Mutating a minibinder against a Streptomyces DUF4258 protein

The target is a DUF4258 domain-containing protein from Streptomyces: MSEWRFLRTPHTIDQIAGLPVEARLPALELIDALETDPYAITAPYGEDDGLTRAASFSDWGTMVILCNPITKRITLLAVVWTG

The starting minibinder is: SEKNEVAEIALDAIERNADSKEFRKVIKKAVKMLRKYGRTANANAIENAIKQDLDKETLSDILIHAYLMLKQLPN

Predicted starting complex, target first:
Amino acid sequence: MSEWRFLRTPHTIDQIAGLPVEARLPALELIDALETDPYAITAPYGEDDGLTRAASFSDWGTMVILCNPITKRITLLAVVWTG
Amino acid sequence: SEKNEVAEIALDAIERNADSKEFRKVIKKAVKMLRKYGRTANANAIENAIKQDLDKETLSDILIHAYLMLKQLPN
Repeated sequence: MSEWRFLRTPHTIDQIAGLPVEARLPALELIDALETDPYAITAPYGEDDGLTRAASFSDWGTMVILCNPITKRITLLAVVWTG
Repeated sequence: SEKNEVAEIALDAIERNADSKEFRKVIKKAVKMLRKYGRTANANAIENAIKQDLDKETLSDILIHAYLMLKQLPN
């Protein structure tokens, strides 16, 4: 199976850099894990359209992403840190 | 139908490789349609994301996803 690619655009970099220091490594580790199979470690965000997904990278941190099953690309929509 | 019209507008913008301003405009149309069909959380996530200063590659990918979401809506 083809591996997925998480888009590491300036937008993604800025979102991670905006996190507290303790949150950055867990977020990067989630990004790496998502490239194996995002559907294995995410849940639907909102209505289950097979495209909008969410995953936690900590008890305090969540990502909302778009998965394109045709191109195998993952786009970051938001990262939330409540810690 | 109205959702099919918006989907066609999205596909046309993608195929013409339109600029970021047009991509945002079409994404906003898709967001309205997704809300109309009860996909509010999905639409809000997209709308909030495009308020940010996004590069064209990210906007293009979001528009492609919006197109796919529109195609899932019932007629």

Every structure and binding change described here is a computational prediction, not an experimental observation.

Problem: What happens if we mutate the binder's glycine 38 to histidine, asparagine 42 to isoleucine, glutamate 57 to tyrosine and isoleucine 62 to valine?

Solution: Predicted binding is far weaker, so the starting sequence remains the working design. Binder Asn42 hydrogen bonds to the target's Asp49 and the backbone of its Tyr45 and Glu47, which an isoleucine side chain cannot do. The variant has no reliable bound structure, however, and any of the mutations could be responsible.

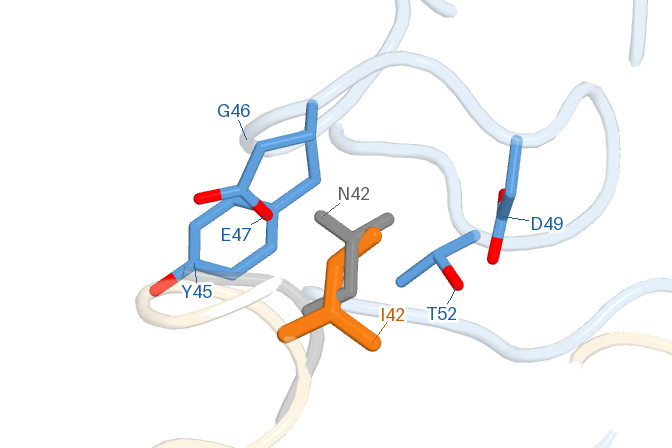
Asparagine 42 to isoleucine, with the old side chain gray, the new one orange, and target residues including Tyr45, Glu47 and Asp49 blue. The close-ups each come from a single predicted structure, whose polar contacts are dashed; the text follows the consensus of the predictions, so the two can differ.

Problem: What about glutamate 8 to aspartate with methionine 69 to lysine?

Solution: The pair is predicted to be beneficial and joins the working design. Binder Met69 rests against target Leu51, whereas lysine forms a salt bridge with target Asp49 and a hydrogen bond to target Thr52. Binder residues 40 to 42 also gain backbone hydrogen bonds to target Glu47, though Asn42 loses some earlier contacts. Position 8 makes no lasting contact, so lysine is the likelier contributor.

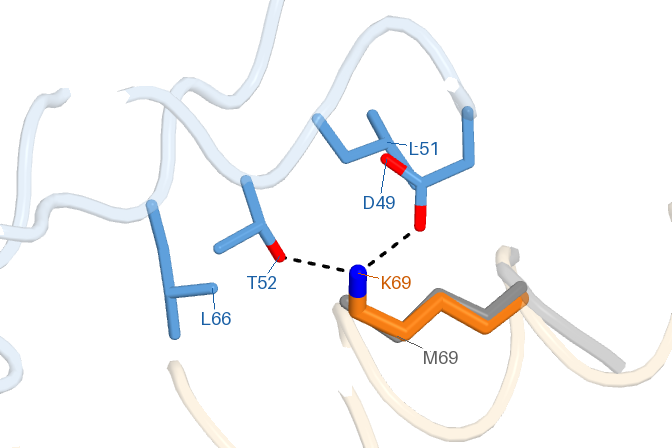
Methionine 69 to lysine, near target Asp49, Leu51 and Thr52.

Problem: How does the binder fare with leucine 54 to asparagine and glutamine 72 to asparagine?

Solution: It ranks far worse, and both mutations are dropped. Binder Leu54 lies against target His11, and binder Gln72 hydrogen bonds to the backbone of target Asp49. Asparagine may be too polar for the first role and too short for the second, but there is no dependable structure to check.

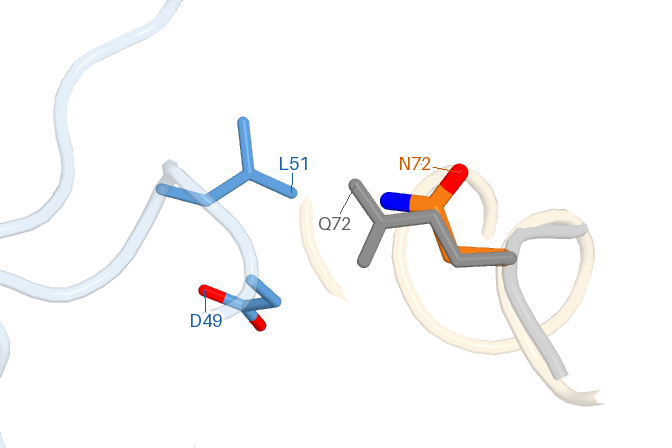
Glutamine 72 to asparagine, beside target Asp49 and Leu51.

Problem: What comes of threonine 40 to asparagine plus leucine 54 to serine?

Solution: This variant scores far below the working design. Binder position 40 keeps its hydrogen bond to target Glu47, which uses the backbone and needs no particular side chain. Ser54, however, only grazes target His11, so losing leucine's nonpolar cover over that ring is the more plausible cause.

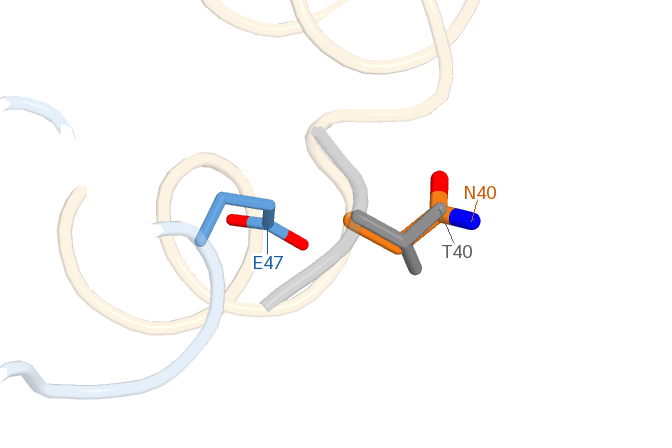
Threonine 40 to asparagine, next to target Glu47.

Problem: What if we combine alanine 45 to leucine, isoleucine 62 to phenylalanine, leucine 68 to valine and glutamine 72 to asparagine?

Solution: The set is predicted to be strongly deleterious and is discarded. The original residues meet the target's Tyr45, Leu77, Leu51 and Asp49, respectively. Enlarging the first two while shortening the others may spoil the fit, although the variant cannot be placed with confidence.

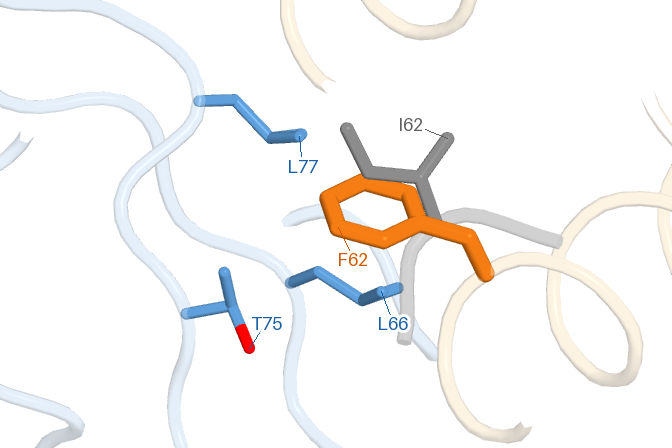
Isoleucine 62 to phenylalanine, among target Leu66, Thr75 and Leu77.

Problem: How do asparagine 42 to threonine, alanine 45 to methionine, alanine 49 to leucine and isoleucine 62 to valine perform together?

Solution: They rank far worse than the working design. Binder Met45 reaches further, to target Val64, Leu77 and Ala78, and binder Leu49 adds target His11. But the binder's Thr42 and Val62 make only faint contact, and its backbone bonds to target Glu47 disappear. Extra hydrophobic contact apparently cannot make up for the losses.

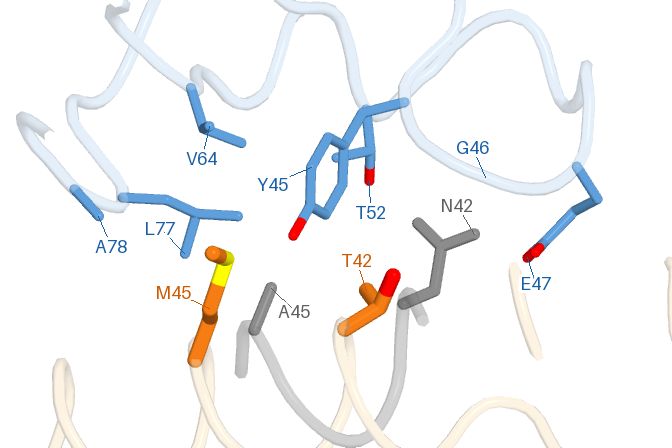
Alanine 45 to methionine and asparagine 42 to threonine, with target Tyr45, Glu47 and Leu77.

Problem: What is the effect of alanine 49 to tryptophan and aspartate 55 to asparagine?

Solution: Predicted binding is much weaker, so neither stays. Binder Ala49 sits against target Leu77, where tryptophan may be too bulky. Binder Asp55 hydrogen bonds to target Thr9, and removing its charge could weaken that bond. No trustworthy complex emerges to separate these ideas.

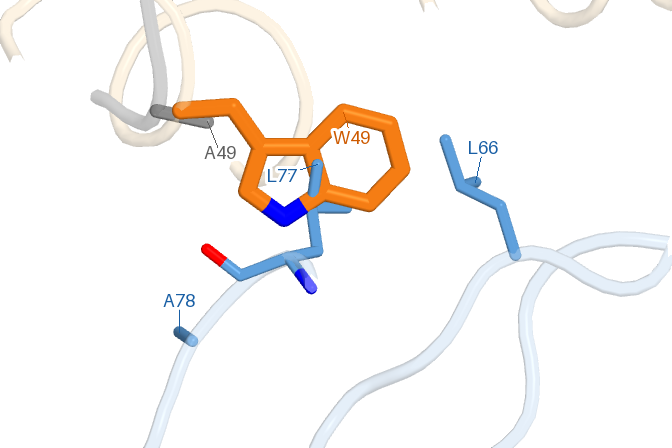
Alanine 49 to tryptophan, overlaid on the earlier design's pose near target Leu66, Leu77 and Ala78.

Problem: Where do alanine 41 to glycine, alanine 45 to leucine, aspartate 61 to glycine and isoleucine 64 to leucine lead?

Solution: The result scores far below the working design, and its placement is uncertain. Glycine at binder position 61 cannot keep aspartate's hydrogen bond to target Thr75 and may loosen the fourth helix. Leucine at 45 again appears in a losing set, but is never tested alone.

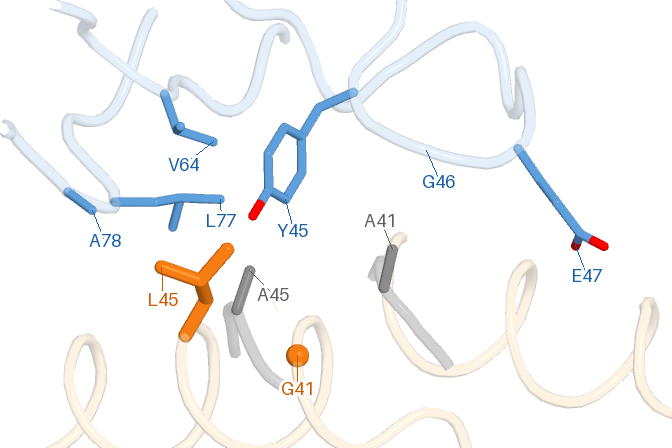
Alanine 45 to leucine and alanine 41 to glycine, with target Tyr45, Glu47 and Leu77.

Problem: What follows from glutamate 57 to aspartate and lysine 69 to isoleucine?

Solution: The variant is predicted to bind far worse and is set aside. Binder Glu57 touches target Leu7 and pairs with target Arg73, while the shorter aspartate holds neither despite having the same charge. Binder Ile69 still meets target Asp49 but cannot form lysine's polar bonds. Either loss could matter.

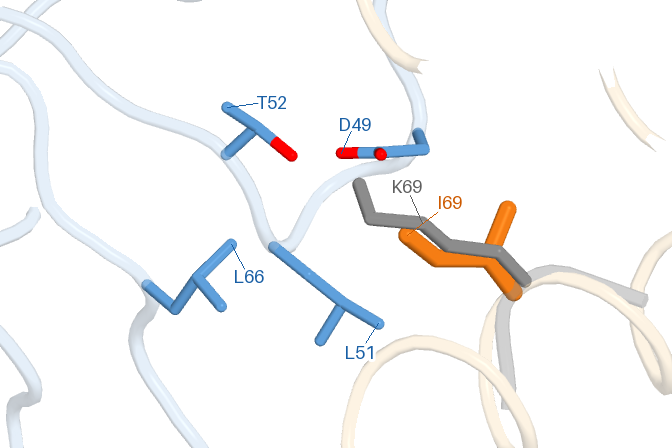
Lysine 69 to isoleucine, near target Asp49, Leu51 and Thr52.

Problem: How about threonine 40 to lysine with lysine 69 to methionine?

Solution: This pair ranks far worse than the working design and yields no credible complex. Methionine gives up the salt bridge to target Asp49, while lysine adds a positive charge near the start of the binder's third helix, generally an unfavorable place for one. The round cannot divide the blame.

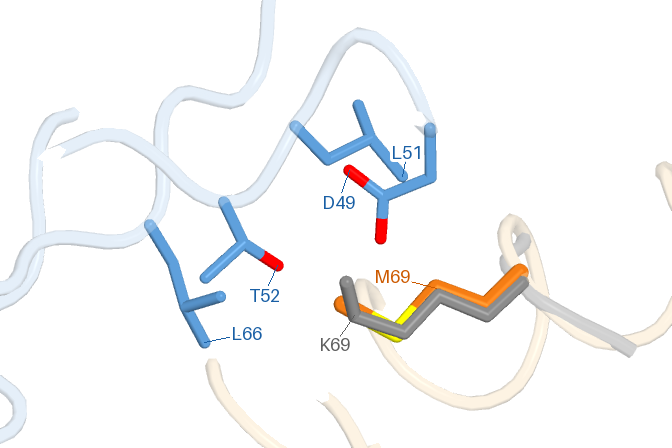
Lysine 69 to methionine, beside target Asp49, Leu51 and Thr52.

Problem: What do asparagine 42 to arginine and glutamine 52 to histidine do?

Solution: They are predicted to be highly deleterious and are not kept. Binder Asn42 hydrogen bonds to target Glu47 and Thr52, and binder Gln52 to target Gln15. Arginine might seem to suit the nearby acidic residues but may be too long for the space. Its actual position is unresolved.

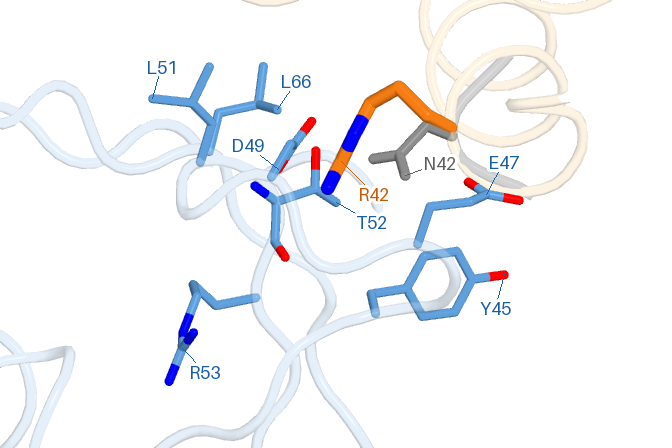
Asparagine 42 to arginine, overlaid on the earlier design's pose near target Tyr45, Glu47, Asp49 and Thr52.

Problem: What happens with aspartate 55 to asparagine, threonine 58 to glutamine, isoleucine 62 to leucine and histidine 65 to tyrosine?

Solution: Predicted binding is far weaker, leaving the working design unchanged. Binder Asp55 and Thr58 both hydrogen bond to target Thr9, while binder His65 nestles against target Leu51 and residues 66 to 68. Tyrosine could crowd that site, but without a reliable structure this is only a guess.

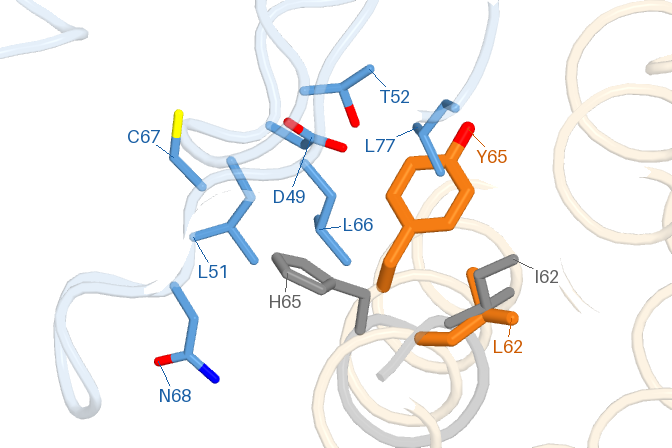
Histidine 65 to tyrosine and isoleucine 62 to leucine, with target Leu51, Leu66, Asn68 and Leu77.

Problem: How does the design respond to asparagine 42 to alanine, leucine 54 to valine, glutamate 57 to aspartate and leucine 68 to valine?

Solution: It ranks much worse, and the set is dropped. Each mutation shortens a side chain that reaches the target, at its Glu47, His11, Arg73 and Leu51, respectively. The combined loss of reach may be why no convincing bound arrangement appears.

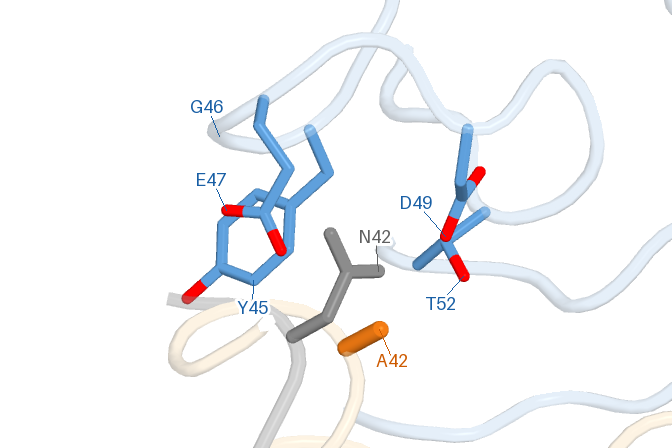
Asparagine 42 to alanine, near target Tyr45, Glu47 and Thr52.

Problem: What about glutamate 5 to lysine and arginine 35 to lysine?

Solution: This variant scores above the working design and replaces it. Neither position contacts the target steadily, before or after. Binder Asp61 gains a salt bridge with target Arg73, but the contacts do not explain how mutations in the first two helices produce the improvement.

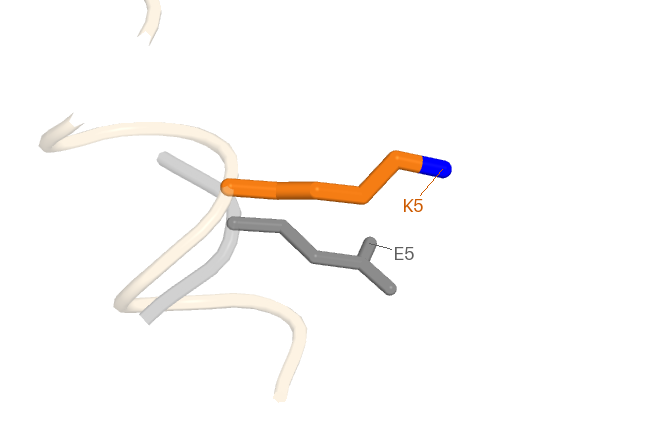
Glutamate 5 to lysine, with no target residue close enough to draw.

Problem: What results from alanine 45 to glycine plus glutamate 57 to lysine?

Solution: The pair is predicted to bind far worse and is rejected. Binder Glu57 pairs with target Arg73, so lysine would turn attraction into repulsion. Glycine may also destabilize the binder's third helix. Both are inferences, since the variant has no well-defined pose.

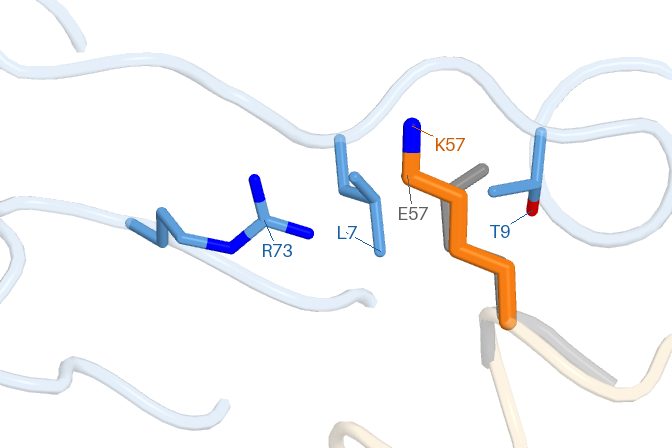
Glutamate 57 to lysine, overlaid on the earlier design's pose near target Leu7, Thr9 and Arg73.

Problem: How do aspartate 55 to leucine and threonine 58 to tyrosine fare?

Solution: They score far below the working design. Binder Tyr58 spreads across target Leu7, Thr9, His11 and Thr75 and bonds to the backbone of target Leu76, while binder Leu55 retains only target Pro10. The original pair's hydrogen bonds to the target's Thr9 and His11 backbone vanish, and the ring's broader contact seems a poor substitute.

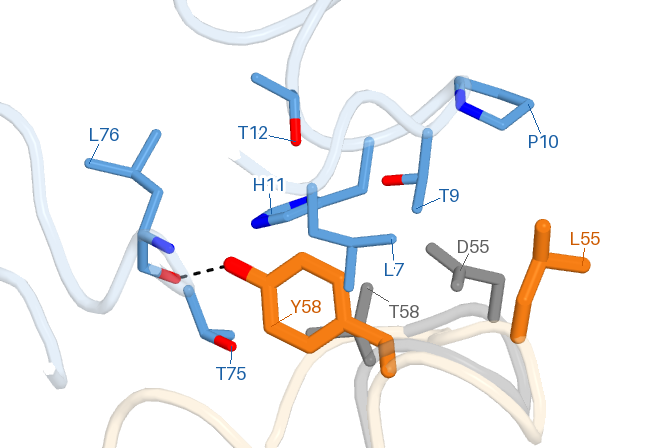
Threonine 58 to tyrosine and aspartate 55 to leucine, with target Thr9, Pro10, His11 and Leu76.

Problem: What if we make alanine 41 to glycine, asparagine 42 to proline, serine 60 to phenylalanine and histidine 65 to valine?

Solution: Predicted binding is stronger, and all four enter the working design. Binder Pro42 trades asparagine's hydrogen bonds for a close fit against target Tyr45, Gly46 and Thr52. Proline often suits a helix's first turn, so its compact, rigid ring may offer something the earlier replacements lack. Binder Val65 keeps most of histidine's contacts, while Gly41 and Phe60 only brush the target. Salt bridges also appear from binder Arg39 to target Glu47 and from binder Glu57 to target Arg5. No single mutation can take the credit.

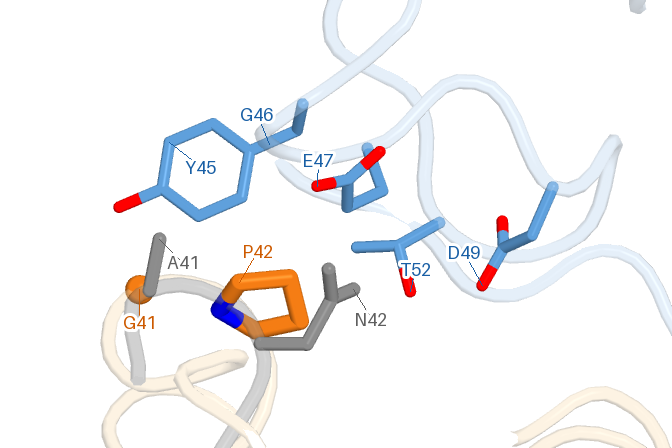
Asparagine 42 to proline and alanine 41 to glycine, with target Tyr45, Gly46, Glu47 and Thr52.

Problem: What is the effect of aspartate 8 to glutamate, asparagine 17 to glycine, glycine 41 to alanine and lysine 69 to methionine?

Solution: The set is predicted to be roughly neutral, so the working design stands. Binder positions 8 and 17 make no steady contact. Met69 keeps target Leu51 but loses the bonds to target Asp49 and Thr52, and binder Arg39 loses its salt bridge. Meanwhile, binder Thr40 and Ala41 regain backbone bonds to target Glu47, which may compensate. Lysine at 69 is evidently dispensable in this setting.

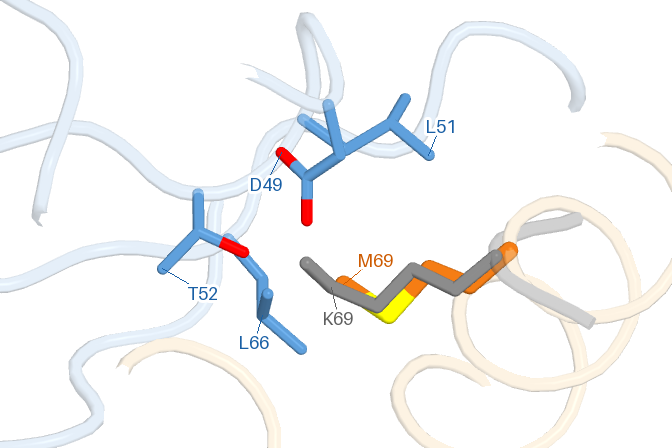
Lysine 69 to methionine, with target Asp49, Leu51, Thr52 and Leu66.

Problem: What comes of valine 65 to leucine with lysine 69 to methionine?

Solution: The variant ranks far worse and is not adopted. Binder Val65 fits among target Leu51, Leu66 and Asn68. Since methionine at 69 is tolerated in the previous round, suspicion falls on leucine's different shape. But methionine has different companions there, and this variant gives no firm structure to inspect.

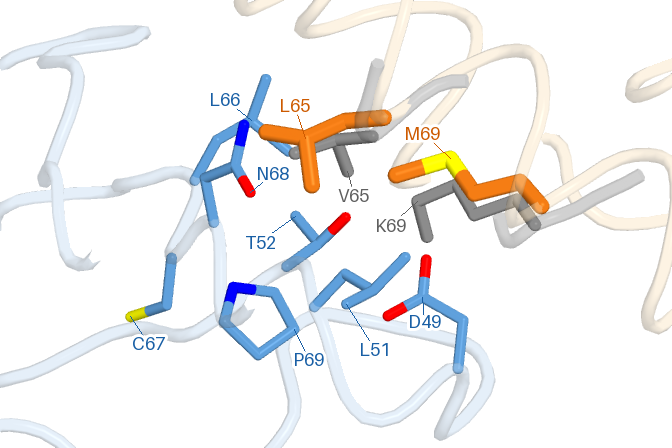
Valine 65 to leucine and lysine 69 to methionine, with target Asp49, Leu51, Leu66 and Asn68.

The best design overall comes from round 17 and is predicted to bind far better than the start. It carries Lys5, Asp8, Lys35, Gly41, Pro42, Phe60, Val65 and Lys69, and its interface is modelled with confidence.

Its sequence is: SEKNKVADIALDAIERNADSKEFRKVIKKAVKMLKKYGRTGPANAIENAIKQDLDKETLFDILIVAYLKLKQLPN

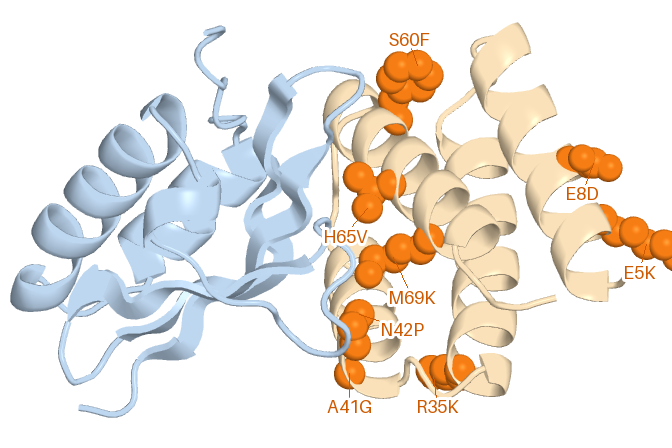
The final complex, with the target pale blue, the binder pale orange and side chains that differ from the start as orange spheres.

So what does this target want? The predictions favor a closely fitted nonpolar center. Binder Ala45, Ile46 and Ala49 cover target Leu77, binder Ile62, Val65 and Leu68 run across target Leu66 and Leu51, and binder Leu54 covers target His11. At binder position 42, the best design sets a compact proline against target Tyr45.

Around that center, they favor complementary charges with enough reach: binder Glu57 for target Arg5 and Arg73, binder Asp61 for target Arg73, binder Arg39 for target Glu47, and binder Lys69 for target Asp49. The last two pairings can apparently be traded for other contacts. The best design also keeps small polar residues at 55 and 58, and Gln72 for its bond to the target backbone.

The predictions argue against bulkier side chains at binder positions 45, 49 and 58, smaller or polar ones at 54, shortening at 57, 68 or 72, a positive charge at 57, replacing Ile62, and leucine or tyrosine at 65. Each warning comes from mutations made in combination, so none is settled for that residue alone. Together they suggest that preserving fit and charge pairing matters more here than adding contact area.